A tyrosine on one of the target's helices stands out at this site, with an alanine and two leucines forming a nonpolar patch beside it. A second tyrosine, a methionine and a positively charged loop lie nearby. The target is a PadR-family DNA-binding transcriptional regulator from Bacillales.

Target sequence: MKEMLPLTEAFYYILIVLYTEPSHGYGIMQDTEKRSGGRVKIGAGTLYTALNTLLNKGLIELYPVPEGTDARRKMYAITEMGKQVVEAEVARLEELVQVGRQALITNKR

Starting design, an 82-residue minibinder: MSEKELRKRLKELERELEKNPKNKKLAREFIRLSKEYIKKIGGNLDKFLGFLIEEAPGVDMEEDHFYSFFEVMDDFKEAANQ

Predicted starting complex, target first:
């Protein structure tokens, strides 16, 4: 678990997108840009590498698609291990934010 | 084109596609040259990973070309495993 943290922003957004529902690669790219307000754009090469890494680590898995769908349109879903990793990362980020905000309040004084 | 020339051109196209992802001519050329590069490196996994990191990381395309690009990457990965 801790060995997988911290997540890169690419891993984080991919897992967050898939946390809500299964999706295909193009959808993950579009949703990441949308959720980040345009700040994070995962290009095709980075996305390909990231998806394969997450598959190999068991954080995501291939999701069944209807017969007759373009065979090259792979769908992905987050696994239970992937969900646990996301939840741990969110908890880690929450701690960082709380500690940081406390320091900023102290400096404003 | 030499391996070096292909990498150089692919990097230029990657930057252009990042700015103009809807440009279908750029996308088709990037995919075409990606296929050519992959053929030239054979099954060299280190060079393939370098290509994804250095020449393709920021590539953006319209959906149809996006799937064609992923198909090219999958074809290489399948061939490298055999």
């Amino acid at each position: 678990m801790k060995e997988m943290l911290p997540l890169t922003e690419a891993f984080y957004y991919i897992l967050i997108v898939l946390y809500t529902e299964p999706s295909h690669g193009y959808g993950i790219m579009q949703d990441t840009e949308k959720r980040s307000g345009g700040r994070v754009k995962i290009g095709a090469g980075t996305l390909y590498t990231a998806l394969n890494t997450l598959l190999n680590k068991g954080l995501i898995e291939l999701y069944p698609v209807p017969e007759g769908t373009d065979a090259r349109r792979k769908m992905y879903a987050i696994t239970e291990m992937g969900k646990q990793v996301v939840e741990a990362e969110v908890a880690r980020l929450e701690e960082l934010v709380q500690v940081g905000r406390q320091a900023l309040i102290t400096n404003k004084r | 084109m030499s391996e070096k020339e292909l990498r150089k051109r692919l990097k230029e196209l990657e930057r252009e596609l990042e700015k103009n992802p809807k440009n279908k001519k750029l996308a088709r050329e990037f995919i075409r040259l990606s296929k050519e590069y992959i053929k030239k490196i054979g099954g060299n996994l280190d060079k393939f990973l370098g290509f994804l990191i250095e020449e393709a990381p920021g590539v953006d395309m319209e959906e149809d070309h996006f799937y064609s690009f992923f198909e090219v990457m999958d074809d290489f990965k399948e061939a490298a495993n055999q």

The binder meets that first tyrosine, target Y48, and its surroundings mainly through helix 4, helped by helix 3 and the loop between them. All structures and binding changes here are computed predictions, not measurements. Each variant makes one replacement in the incumbent, the best design so far, and is compared with it.

Does the Y67Q variant outperform the incumbent at binding?

No, it is predicted to underperform. Binder Y67, in helix 4, hydrogen-bonds to target H24 and rests against target Y26 and R73. Glutamine can still form hydrogen bonds but has no broad ring, and the variant cannot be placed reliably on the target. The starting design may depend on that ring for support.

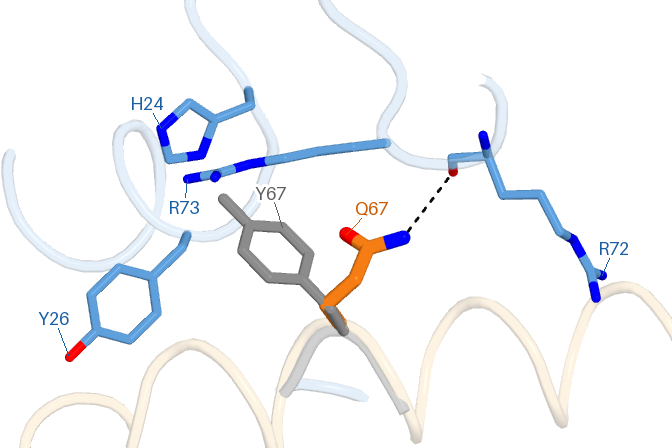
Y67Q, with the old side chain in gray, the new one in orange, and target H24, Y26, R72 and R73 in blue. Only one of the repeated predictions is pictured each time, with dashes for its possible hydrogen bonds; the text counts only contacts that most of the models share.

Weaker or stronger: the binder with D75P?

Weaker, by prediction, and its position on the target becomes uncertain. Binder D75 lies in helix 4 and has no consistent partner on the target, so contacts do not explain the loss. Proline removes a negative charge and tends to disrupt helices, and either could contribute.

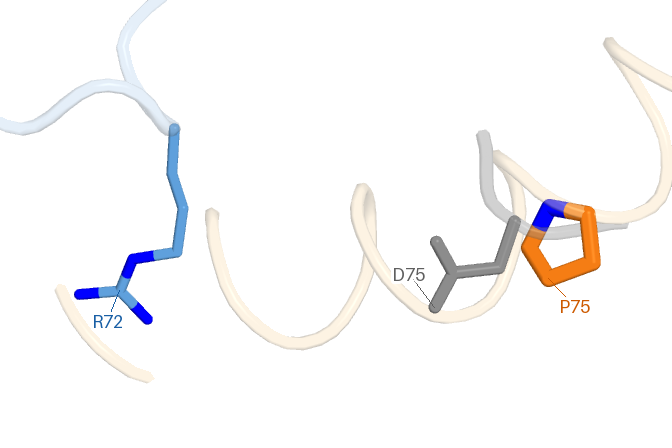
The D75P replacement, shown with target R72.

Would dropping M61T from the panel mean missing a better binder?

No, predicted binding declines. Binder M61, in the loop before helix 4, only grazes target Y26 and M29, and the threonine variant has no dependable bound structure. Such light contact explains little, though a short, branched side chain might alter the loop's shape.

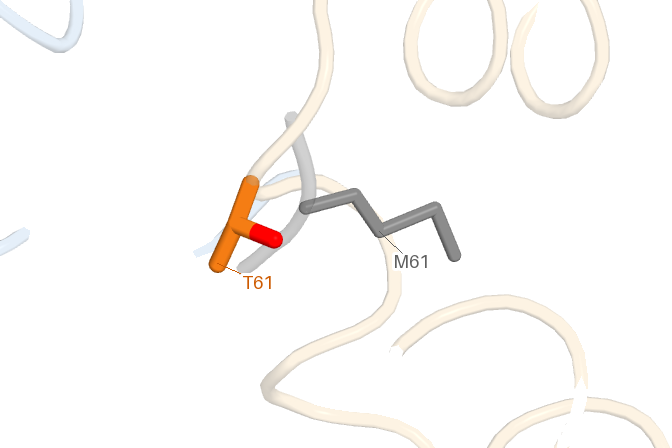
The M61T replacement, with no target residue near enough to be drawn.

Is the E63Q variant a gain or a loss for binding?

A loss, according to the prediction. Binder E63, in helix 4, lies against target Y26 and forms a salt bridge with target R73. Glutamine is nearly the same size but neutral, which points to the charge as the useful feature. That remains an inference, since the variant's docking is unresolved.

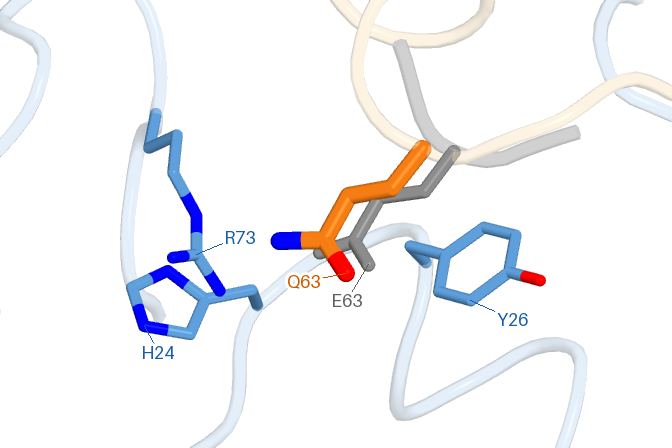
The E63Q replacement, with target H24, Y26 and R73.

Any binding penalty from F70S?

Yes, a large predicted penalty. Binder F70 reaches from helix 4 into the patch formed by target A44, L47, Y48 and L51. Small, polar serine would probably leave that hydrophobic surface uncovered, and no convincing complex emerges.

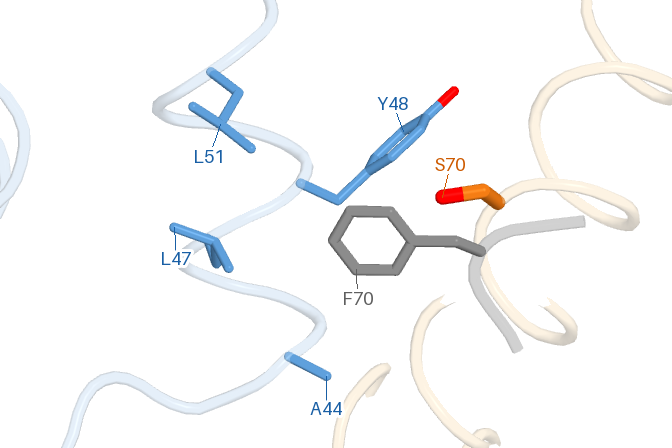
The F70S replacement among target A44, L47, Y48 and L51.

Does the F70E variant bind better than the incumbent?

No, it is expected to bind less well. Glutamate is longer than serine, but it brings a charge to the nonpolar patch that phenylalanine covers. Stripping water from that charge is likely to be costly, although the variant's own contacts cannot be read with confidence.

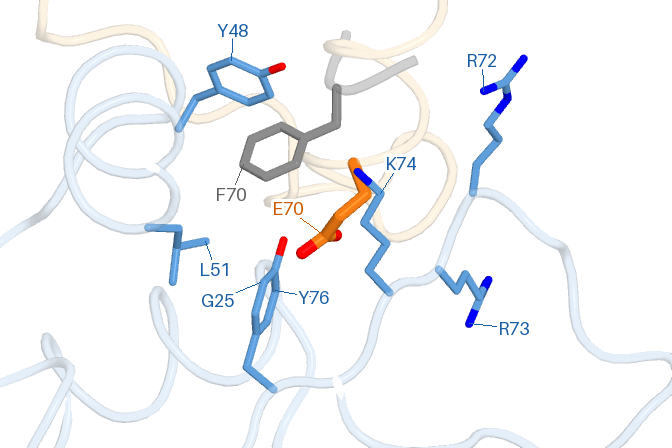
F70E laid onto the earlier design's pose, with target residues including Y48, L51, R72, R73 and K74.

Is the binder weaker or stronger with F70D?

Weaker, as modelled, again without a settled binding position. Aspartate is both short and charged. All three replacements give up the ring's contact with target A44, L47, Y48 and L51, the likeliest shared cause, but the contacts do not say why serine fares worst. F70 stays.

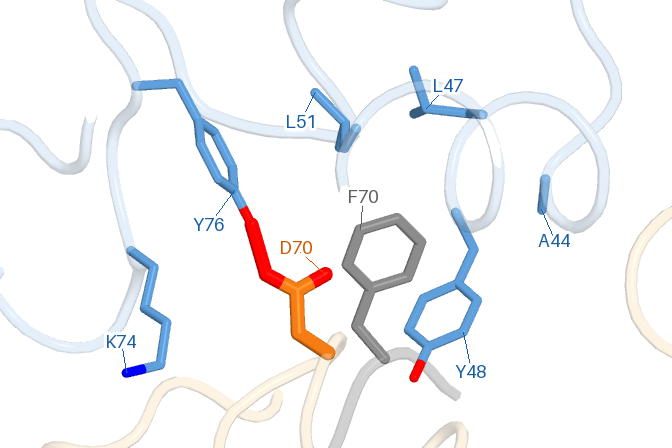
The F70D replacement, with target A44, L47, Y48, L51, K74 and Y76.

If D75N were left off the panel, would a better binder be missed?

No, computed binding falls. Binder D75 has no lasting target contact to lose, and the variant's placement is doubtful. Asparagine is much gentler on a helix than proline, so the common factor may be the missing negative charge near the target's basic loop. The starting design remains the incumbent.

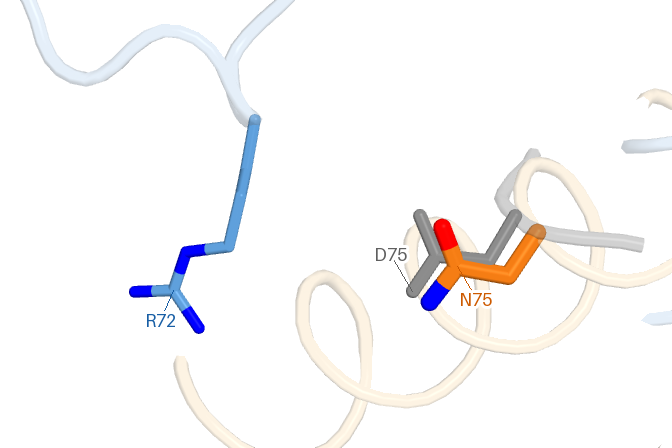
The D75N replacement, shown with target R72.

Would you call V59F a gain or a loss for binding?

A predicted gain. In the binder's loop, V59 touches target A44 and shares a backbone hydrogen bond with it. F59 keeps the touch but not the bond. Binder A56 and P57 also lose their hydrogen bonds to target G45 and T46, and binder L52 leaves target Y48. In exchange, L49 and I53 of helix 3 settle against target Y48 and T49, respectively. The larger side chain seems to reseat the binder, trading hydrogen bonds for nonpolar contact. V59F is carried forward.

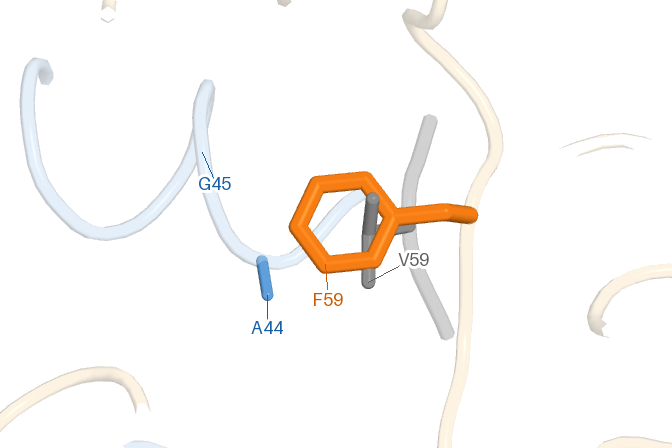
The V59F replacement, with target A44 and G45.

Does F66L carry a binding penalty?

None is predicted, and no bonus either. Binder F66, in helix 4, spans target G25, Y26, M29, A44 and L47. Leucine reaches only Y26, M29 and A44, and binder F70 loses its own contact with A44. A smaller hydrophobic side chain apparently covers enough of this surface. The incumbent keeps F66.

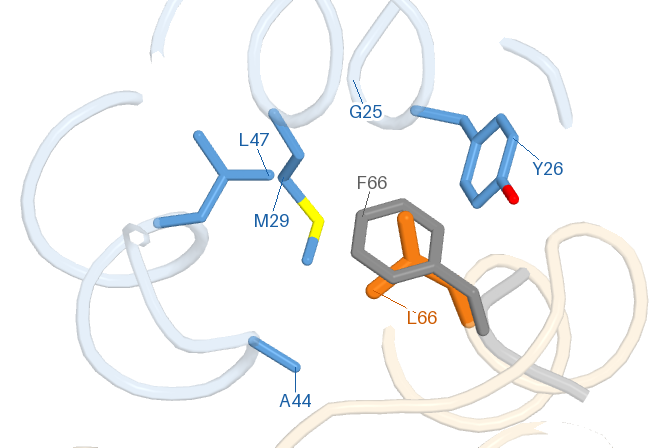
The F66L replacement among target G25, Y26, M29, A44 and L47.

Does the E62I variant outperform the incumbent?

No, its predicted binding is far worse. Binder E62, in the loop just before helix 4, merely brushes target Y26, and the variant yields no trustworthy arrangement. The contacts cannot account for so large a drop. Perhaps the loop needs the charge, or accommodates a branched hydrophobic residue poorly.

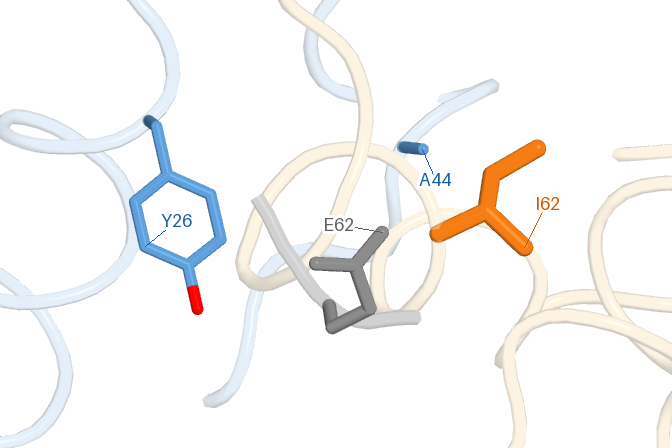
E62I laid onto the earlier design's pose, with target Y26 and A44.

Weaker or stronger: the binder with F66E?

Much weaker in the prediction, with no clear way of sitting on the target. Glutamate offers a carboxylate to the largely nonpolar surface around target Y26, M29 and A44. Since leucine is tolerated, position 66 appears to need hydrophobic character more than an aromatic ring.

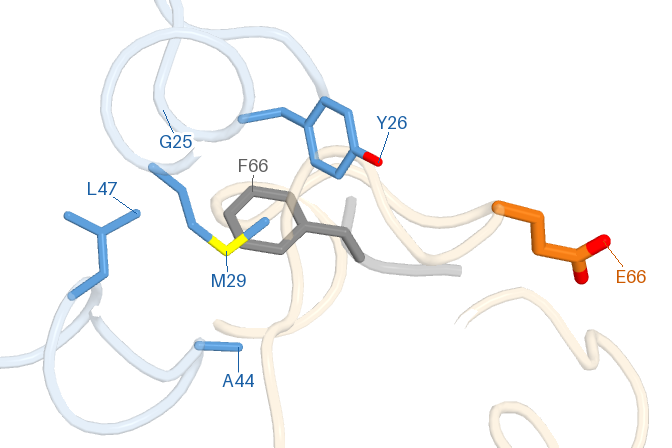
F66E laid onto the earlier design's pose, with target G25, Y26, M29, A44 and L47.

Would dropping Y67Q, made in the incumbent that carries F59, mean missing a better binder?

Yes, it is predicted to bind better. Here binder Y67 lies against target H24, Y26, R72 and R73 and hydrogen-bonds to the backbone of Y26. Q67 bonds instead to the backbone of R72 while staying against R73.

The binder's other contacts with target R72 shift too. D75 gains a salt bridge and E71 a backbone hydrogen bond, while D64 loses a salt bridge and S68 a hydrogen bond. Binder E71 also comes near the like-charged target D70, and binder I53 leaves target T49. The same replacement is unfavorable in the starting design, so its value depends on V59F, plausibly through the altered seating. Y67Q is carried forward.

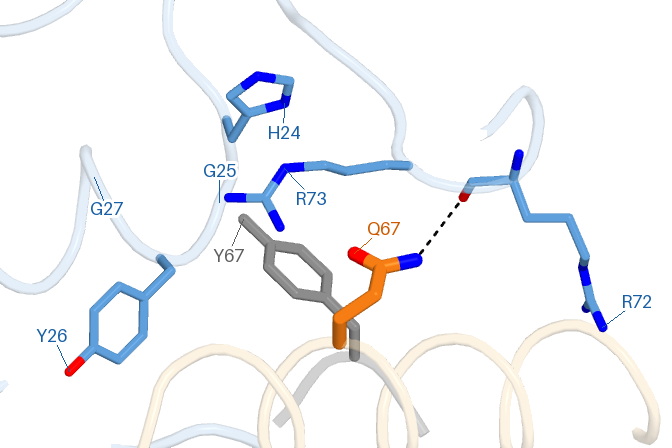
The Y67Q replacement, with target H24, G25, Y26, G27, R72 and R73.

Is F69L a gain or a loss for binding, in your view?

Seemingly a gain, going by the prediction. Binder F69, in helix 4, presses on target A44, whereas leucine hardly reaches it. Binder P57 now forms a backbone-to-backbone hydrogen bond with A44, and binder F59 moves from A44 to target K41 and I42. Less bulk at position 69 may give the loop room to fit better. F69L joins the incumbent.

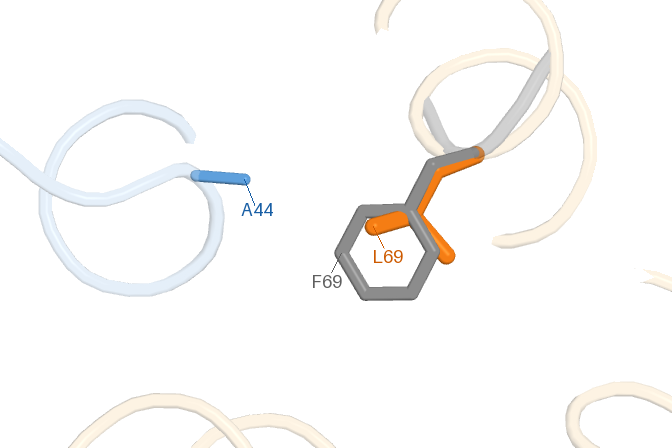
The F69L replacement, shown with target A44.

Any binding penalty from E71D?

Yes, a penalty is predicted. Binder E71, in helix 4, meets target R72 through packing, a backbone hydrogen bond and a salt bridge. Aspartate retains the first two but loses the bridge, probably because it is one carbon shorter. It also avoids the nearby negative charge of target D70, which apparently does not compensate. E71 stays.

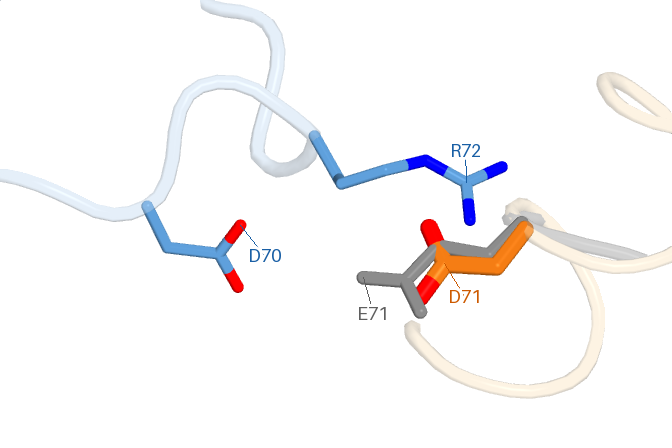
The E71D replacement, with target D70 and R72.

Does the L49V variant outperform the incumbent at binding?

No, they are predicted to perform alike. Binder L49, in helix 3, touches target G45 and Y48, and the shorter valine reaches only G45. The lost contact may matter little because helix 4 also holds Y48. The incumbent keeps L49.

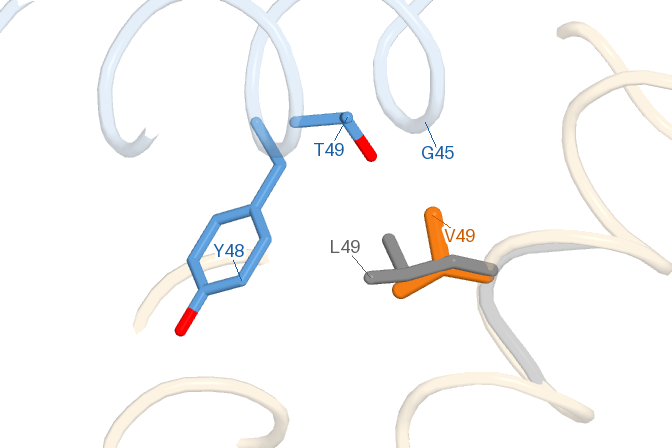
The L49V replacement, with target G45, Y48 and T49.

Which design comes out best overall?

It is the one combining V59F, Y67Q and F69L, which has a confidently modelled interface and is predicted to bind far better than the start.

Final sequence: MSEKELRKRLKELERELEKNPKNKKLAREFIRLSKEYIKKIGGNLDKFLGFLIEEAPGFDMEEDHFQSLFEVMDDFKEAANQ

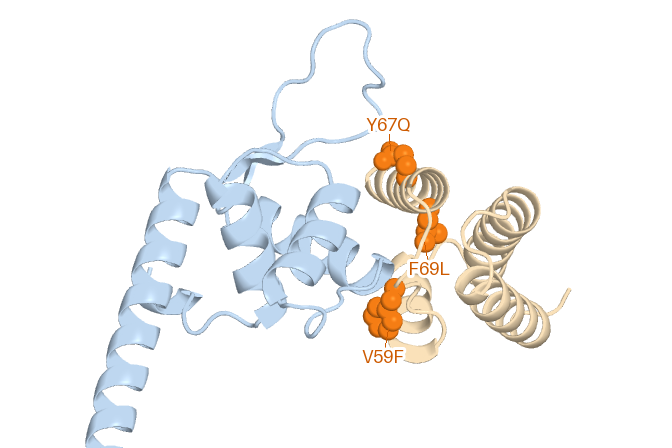
The whole final complex, with the target in pale blue, the binder in pale orange, and the side chains that differ from the start as orange spheres.

What does this target want from a binder?

The predictions favor a hydrophobic center on helix 4. Binder F70 covers target A44, L47, Y48 and L51, while phenylalanine or leucine at position 66 covers target Y26, M29 and A44. Binder M73 and D74 also hold target Y48, and D74 pairs with target K74, though neither position is tested here.

Beside that center, they favor acidic side chains that reach the target's basic loop: binder E63 for R73, and E71 and D75 for R72. They also favor phenylalanine at binder position 59, which ends up against target K41, I42 and G43. Glutamine is preferred at 67 only once F59 is present, and leucine at 69 is favored with both in place.

They argue against small polar or acidic residues at 70, glutamate at 66, removing the charge at 63 or 75, and shortening the side chain at 71. They also favor keeping binder M61 and E62, since even a loop residue that scarcely meets the target can be costly to replace.